# Substitutions in a minibinder against CbiX

The target is the cobalamin biosynthesis protein CbiX from Motilimonas.

Target sequence: MKALLIAAHGSRNALANEELVNMTRAMVDESMLSQYDEVKAAFLELAQPSIEIAIAELIANGCHELVVLPYFLNSGVHVKKDIPGIIEKVETAYPELNIRLLTHIGASSEMKRLISDTAR

Starting minibinder sequence: SENLSPRGREIEREFKKKKLAYAAVMIRNLRELEAEKKRKKEKEEEEGGSEEEFEELAAEIGRATVAIMSAFLRKARPLNAKKRRLLEKAELQ

Here is the predicted structure of the unmutated complex.
């Protein structure tokens, strides 16, 4: 089973967290992420599930390949330290899991195009 | 799990149930650890904890997280191996 984890910071504003979850579900329903058997949103702080719990649930469901996408516009301590630190712990605990940590979404080559199109 | 025989499908169901039981323990323990982390962090902040104390707490929580996930793996790995052996016998051509 191959999974995508969209990892965000989390917000005290539950509606903000729900927006990410709803967008993720919509992308799955529209078959935009069909290469993945499961897609989950997870949060570093302030919302459930935590990144660790979401990974544990995926492992429990038979995940052997995990792609992690940091849902951040900018690279700060969370992108550079916190999320890689969690991944390192998981790799230590479960070395058979193939984890690929992607560059955060804000560094995507498509981001400049998205900004230009949106600001038209 | 392609075209499994009736016996092969029964083996898959049995092992899925056992693995889910072990996973439930892991997830419960991780949730309890997260609750403990929150309580300890709040206490250190009230008592004016140093950066060294917060770093030690983070390291302690990290080790506990690895231990909990590793405990699941120690249960799941032999279970997966046994399942494979039983499926090979059930599906032998």
């Amino acid at each position: 089973m191959k999974a995508l984890l969209i990892a965000a910071h989390g917000s005290r504003n539950a509606l903000a967290n729900e927006e990410l979850v709803n967008m993720t579900r919509a992308m799955v329903d529209e078959s935009m992420l069909s290469q993945y058997d499961e897609v989950k949103a997870a949060f570093l702080e302030l919302a459930q599930p935590s990144i660790e719990i979401a990974i544990a649930e995926l492992i429990a469901n038979g995940c052997h390949e995990l792609v992690v996408l940091p849902y951040f516009l900018n690279s700060g301590v969370h992108v550079k330290k916190d999320i890689p630190g969690i991944i390192e712990k998981v790799e230590t605990a479960y070395p058979e899991l193939n984890i690929r940590l992607l560059t955060h979404i804000g560094a995507s080559s498509e981001m400049k195009r998205l900004i230009s199109d949106t600001a038209r | 799990s392609e075209n499994l025989s009736p016996r092969g499908r029964e083996i898959e169901r049995e092992f899925k149930k056992k693995k889910l039981a072990y996973a439930a323990v892991m997830i419960r323990n991780l949730r309890e650890l997260e609750a403990e982390k929150k309580r300890k962090k709040e206490k250190e902040e009230e008592e004016g904890g140093s950066e060294e104390e917060f770093e030690e707490l983070a390291a302690e929580i990290g080790r506990a997280t690895v231990a909990i996930m590793s405990a699941f793996l120690r249960k799941a790995r032999p279970l997966n191996a046994k399942k494979r052996r039983l499926l090979e016998k059930a599906e032998l051509q």

All structures and binding outcomes here are computed predictions, with no experimental measurements behind them.

Mutant 1. K19Y replaces a lysine on the binder's first helix that only grazes target A60. The mutant is predicted to bind far more weakly than the starting design, which remains the current lead. It cannot be placed on the target with confidence, so there are no reliable tyrosine contacts from which to infer a cause.

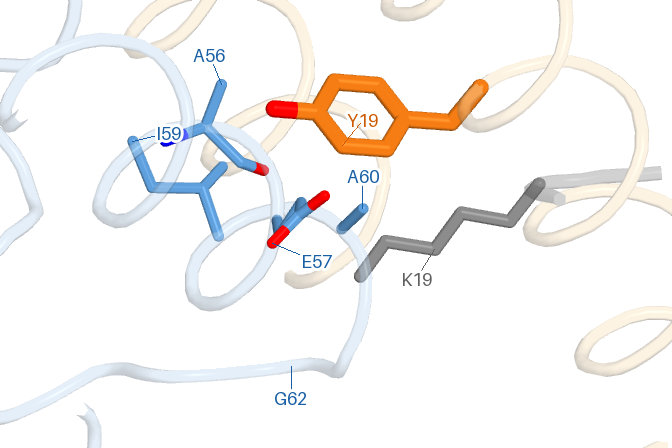
K19Y is laid onto the earlier design's pose, with the old side chain in gray, the new one in orange and target A56, E57, I59, A60 and G62 in blue. Here and below, any dashes link polar atoms that lie close in one sampled model; the discussion ignores those that don't recur across predictions.

Mutant 2. Y22A removes an aromatic ring from the binder's first helix, at a position with no consistent target contact. Predicted binding is much weaker, and the tyrosine stays. The complex no longer has a well-defined arrangement. Direct contacts do not explain the loss, although the ring may help support the binder's own fold.

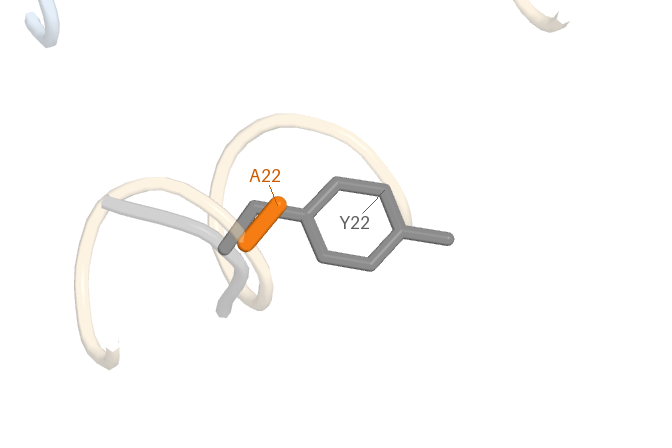
Y22A is shown on the binder, with no target residue near enough to be drawn.

Mutant 3. On the binder's second helix, L73E puts an acid in place of a leucine that rests against target Y94. The substitution is predicted to be beneficial, and this mutant becomes the current lead. Glutamate still lies against Y94, while binder M69 loses its contact with target A93 and binder R77 loses its salt bridge to target E96. These losses do not account for the gain, but they suggest that the salt bridge is dispensable.

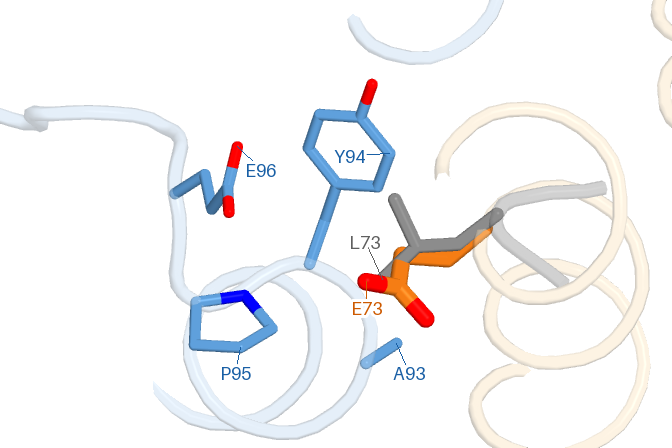
L73E is shown beside target A93, Y94, P95 and E96.

Mutant 4. M69F changes a second-helix methionine that touches target A56 and V90 in the current lead. This mutant is predicted to bind more tightly, so F69 is carried forward with E73. The ring keeps both partners and also reaches target I55 and I59; elsewhere, binder I27 gains contact with target A56, and binder L30 with target E52. A broad, rigid ring probably fills this hydrophobic patch between target helices better than a slender, flexible methionine.

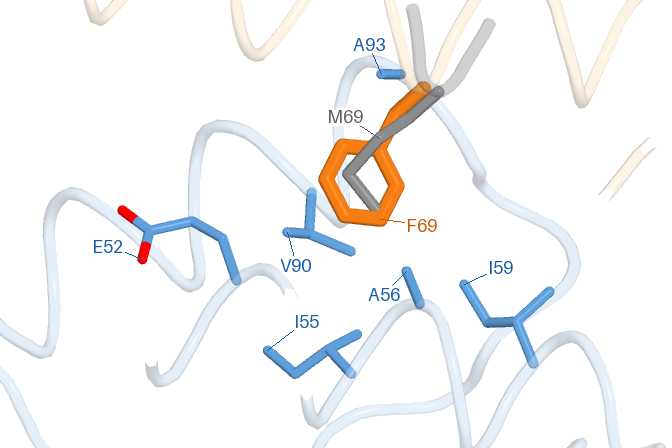
M69F is shown among target E52, I55, A56, I59, V90 and A93.

Mutant 5. K19F places phenylalanine at the binder lysine that now just brushes target Y94. The change is predicted to be strongly deleterious in this background, and the current lead keeps its lysine. No dependable bound arrangement emerges, which leaves it unclear whether the ring itself fits poorly.

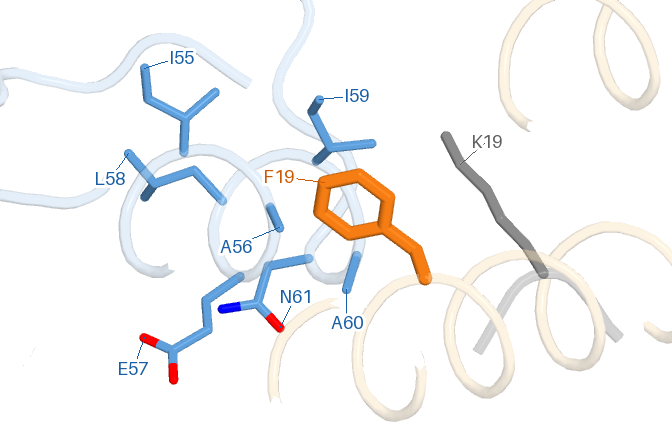
K19F is laid onto the earlier design's pose, near the target stretch from I55 to N61.

Mutant 6. E44L exchanges a first-helix glutamate, which has no stable contact with the target, for leucine. Tighter binding is predicted, and L44 joins F69 and E73 in the current lead. The leucine also has no steady partner on the target, and binder L30 loses its contact with target E52, so the interface offers no clear explanation. Leucine's high helix propensity, or the removal of a negative charge from a binder facing an acidic site, might contribute indirectly.

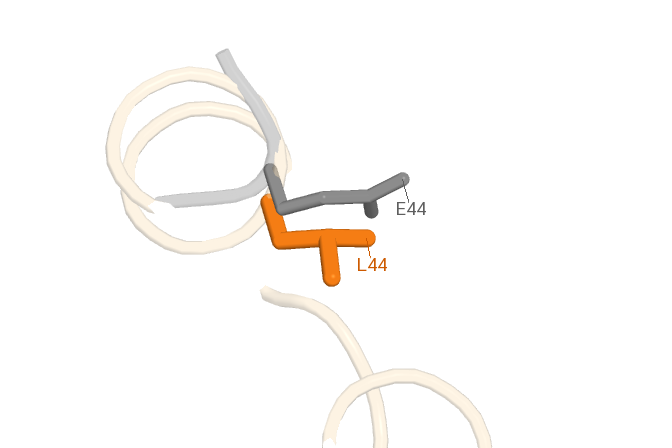
E44L appears with no target residue close enough to be drawn.

Mutant 7. E73D shortens the binder glutamate that leans on target Y94 and sits near the like charge of target E96. The effect is predicted to be neutral, and E73 is retained. Aspartate still touches Y94, without the close approach to E96. Either that repulsion costs little, or its relief is offset by aspartate's poorer fit in a helix.

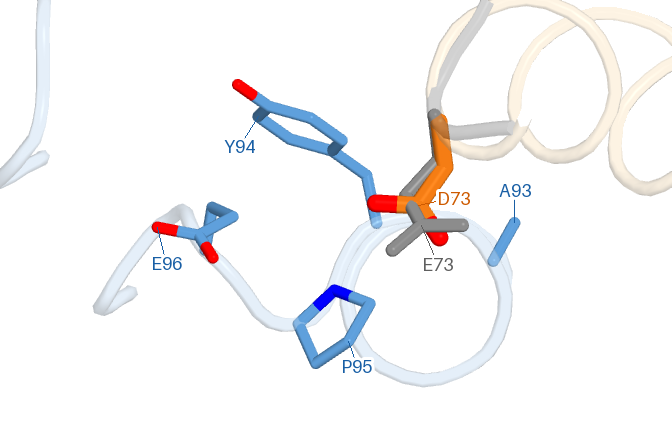
E73D is shown next to target A93, Y94, P95 and E96.

Mutant 8. L20V trims a first-helix leucine in contact with target A60. Predicted binding is about the same, so the current lead stands. Valine only just reaches A60, while binder L30 regains contact with target E52. The two shifts may balance, or close packing at position 20 may simply contribute little.

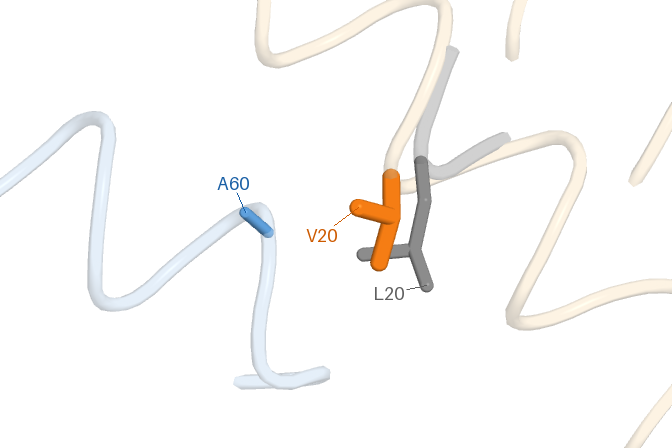
L20V is shown opposite target A60.

Mutant 9. E73H swaps the binder's acid beside target Y94 and E96 for a largely uncharged ring. The mutant is predicted to bind about as tightly as the current lead and is not carried forward. Histidine spreads across target Y94, P95 and E96. Since the broader contact brings no clear gain, covering more of this loop seems to be worth little.

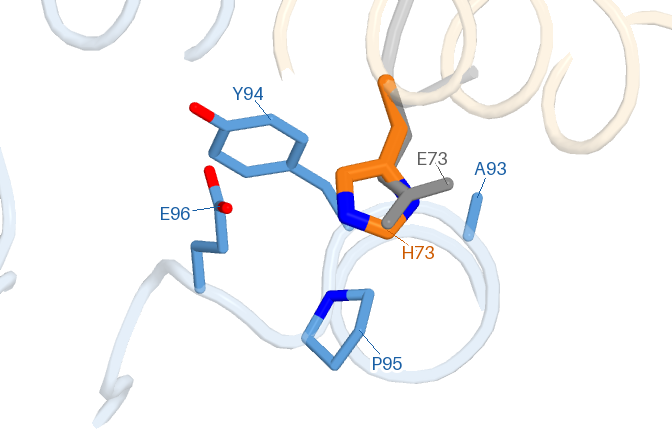
E73H is drawn alongside target A93, Y94, P95 and E96.

Mutant 10. E34S shortens a first-helix glutamate that hydrogen-bonds to target S50, lies against target I53 and sits close to the negative charge of target E52. This mutant is predicted to bind more weakly, and E34 stays. Serine loses the hydrogen bond and makes only glancing contact with target Q48 and I53. The longer side chain's hydrogen bond and packing probably outweigh any repulsion from E52.

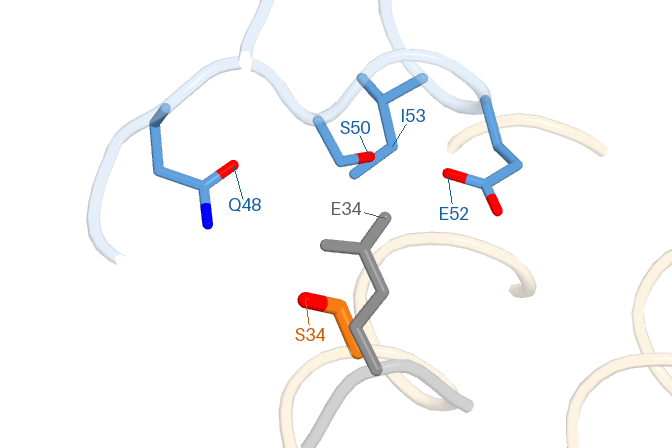
E34S is shown with target Q48, S50, E52 and I53.

Mutant 11. K41R keeps the positive charge of a first-helix lysine that makes marginal contact with target E45. The substitution is predicted to be neutral, leaving the current lead unchanged. Arginine forms no lasting contact with the target. Although it could in principle pair with E45, the position appears too peripheral to hold a salt bridge.

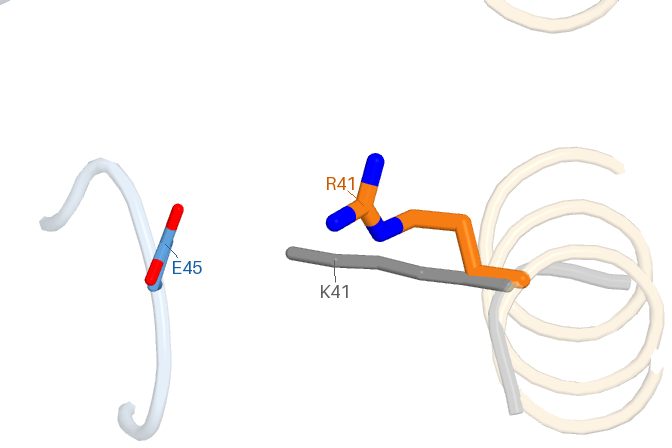
K41R is shown with target E45.

Mutant 12. F69W enlarges the binder ring that nestles against target I55, A56, I59 and V90. Far weaker binding is predicted, and phenylalanine is kept. Tryptophan retains V90 but leaves I55, A56 and I59, instead meeting target E52, K89, A93 and Y94, with a backbone hydrogen bond to Y94. The larger ring probably cannot sit where phenylalanine does, and its new contacts apparently fail to replace that hydrophobic fit.

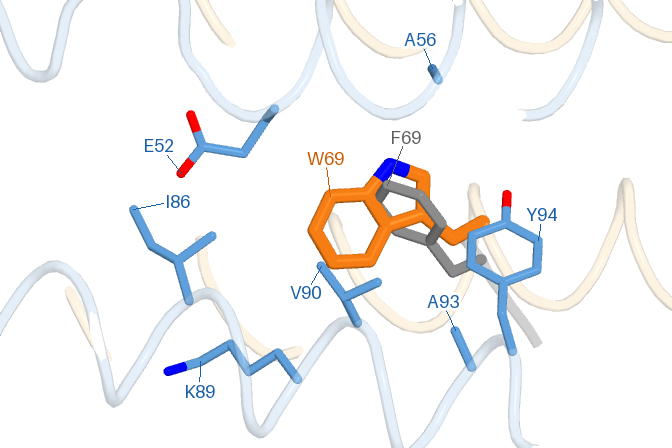
F69W is shown among target E52, A56, I86, K89, V90, A93 and Y94.

Mutant 13. S70G removes the side chain of a second-helix serine that skims target A93. There is little change in predicted binding, and the current lead keeps S70. Glycine is likewise at the edge of contact with A93. The serine hydroxyl seems to add little, and the helix appears to tolerate the extra flexibility.

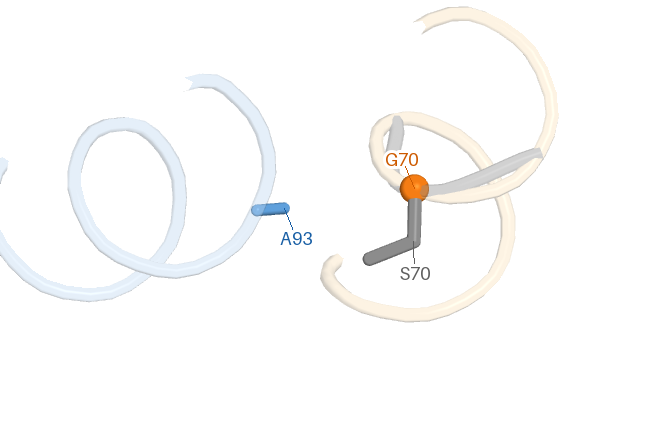
S70G is shown near target A93.

Mutant 14. F72Y adds a hydroxyl to the second-helix ring that contacts target I59 and Y94. This change is predicted to be neutral and is not adopted. Tyrosine keeps the same partners, which suggests that the shared aromatic ring does the packing and that the hydroxyl is accommodated without adding a useful interaction.

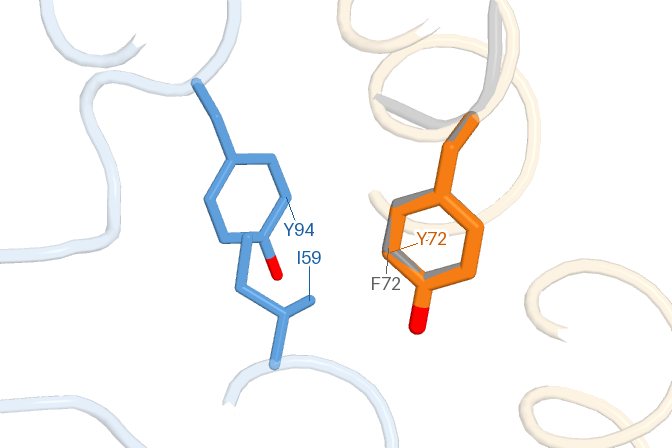
F72Y is drawn with target I59 and Y94.

Mutant 15. F69L puts a smaller aliphatic side chain in place of the binder ring lying against target I55, A56, I59 and V90. The substitution is predicted to be deleterious, so F69 remains. Leucine touches target V90 and A93 but loses I55, A56 and I59. Binder L20 also loses target A60, while binder N80 gains a hydrogen bond to target E96. Taken with the methionine and tryptophan results, this suggests that the patch needs a particular size and shape as well as hydrophobicity.

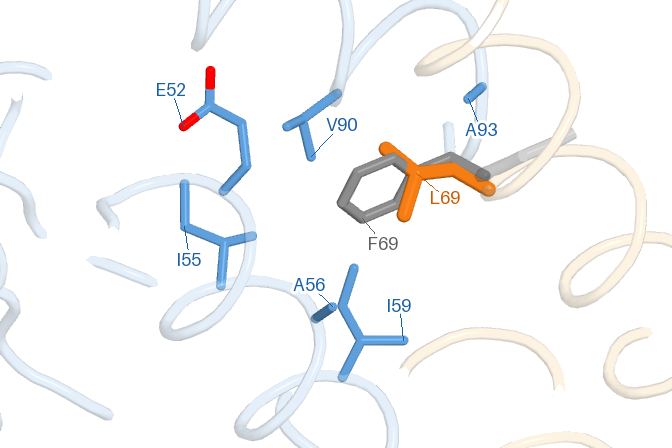
F69L is shown among target E52, I55, A56, I59, V90 and A93.

Mutant 16. K19F is now made in the lead carrying L44, where the binder lysine lightly touches target I59 and Y94. The mutant is predicted to bind more tightly and becomes the current lead. Phenylalanine settles against target I59 and A60, plausibly covering this nonpolar surface better than a charged, mobile lysine. The same substitution gives a large predicted loss in mutant 5, however, and the backgrounds differ only by E44L. The contacts do not explain that reversal, so the benefit may depend on context or reflect uncertainty in the predictions.

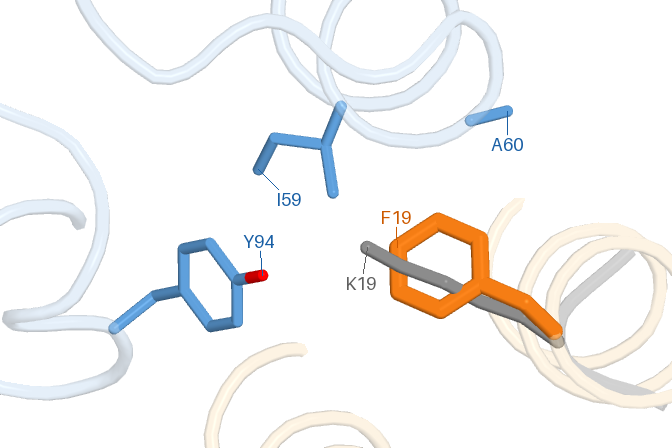
K19F is shown beside target I59, A60 and Y94.

Mutant 17. F19H replaces the binder ring resting on target I59 and A60 with a smaller, polar one. Predicted binding is essentially unchanged, and the current lead retains F19. Histidine keeps the A60 contact and hydrogen-bonds to the backbone of I59, while binder M26 gains contact with that same isoleucine. These interactions may compensate for the reduced hydrophobic surface.

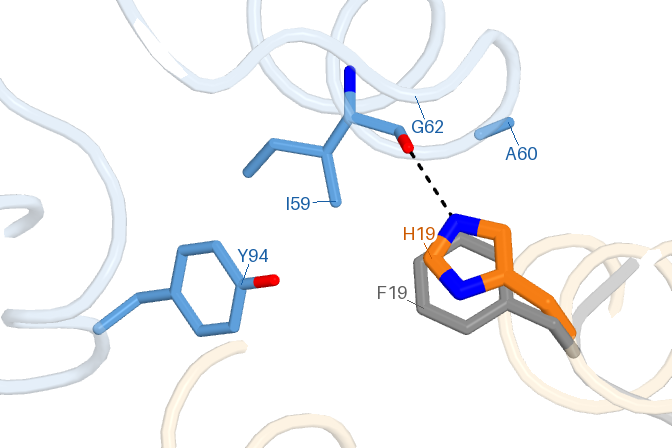
F19H is shown with target I59, A60, G62 and Y94.

The best design overall is mutant 16, which carries K19F, E44L, M69F and L73E. It is predicted to bind far more tightly than the starting design, and its interface is modelled with confidence.

Final sequence: SENLSPRGREIEREFKKKFLAYAAVMIRNLRELEAEKKRKKEKLEEEGGSEEEFEELAAEIGRATVAIFSAFERKARPLNAKKRRLLEKAELQ

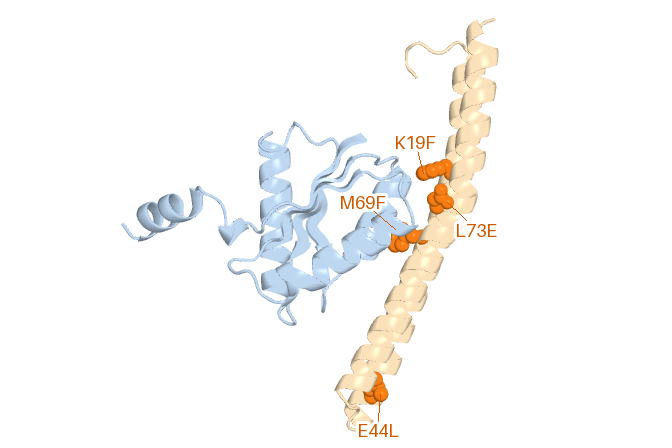
The final complex is shown with the target in pale blue, the binder in pale orange and the side chains that differ from the start as orange spheres.

The predictions favor a binder whose first two helices cover the target's hydrophobic surface around I55, A56, I59, A60, V90 and Y94. Binder position 69 shows the clearest preference: phenylalanine reaches from target I55 and I59 across to V90, and is favored over methionine, leucine and especially tryptophan. At binder position 72, either phenylalanine or tyrosine spans target I59 and Y94. Phenylalanine or histidine suits position 19 when L44 is present, but both aromatic substitutions tried in earlier backgrounds give large predicted losses, so a ring there needs checking in any new sequence.

Along the first helix, binder L20, A23, M26, I27 and L30 supply nonpolar contacts over target I53, A56, E57 and A60, and binder R31 forms a salt bridge with E57. Of these binder residues only L20 is varied, and it tolerates valine. At position 34, the predictions favor a glutamate that can reach target S50, despite the neighboring acid. Position 73 accepts glutamate, aspartate or histidine about equally, suggesting that a polar residue suits this edge better than leucine, while the small changes at 41 and 70 make little difference.

Away from the interface, the predictions favor keeping binder Y22 and L44, for reasons the contacts do not reveal. They argue against cutting Y22 back to alanine, shortening E34 to serine, or giving up the fit of F69 for a larger or smaller side chain.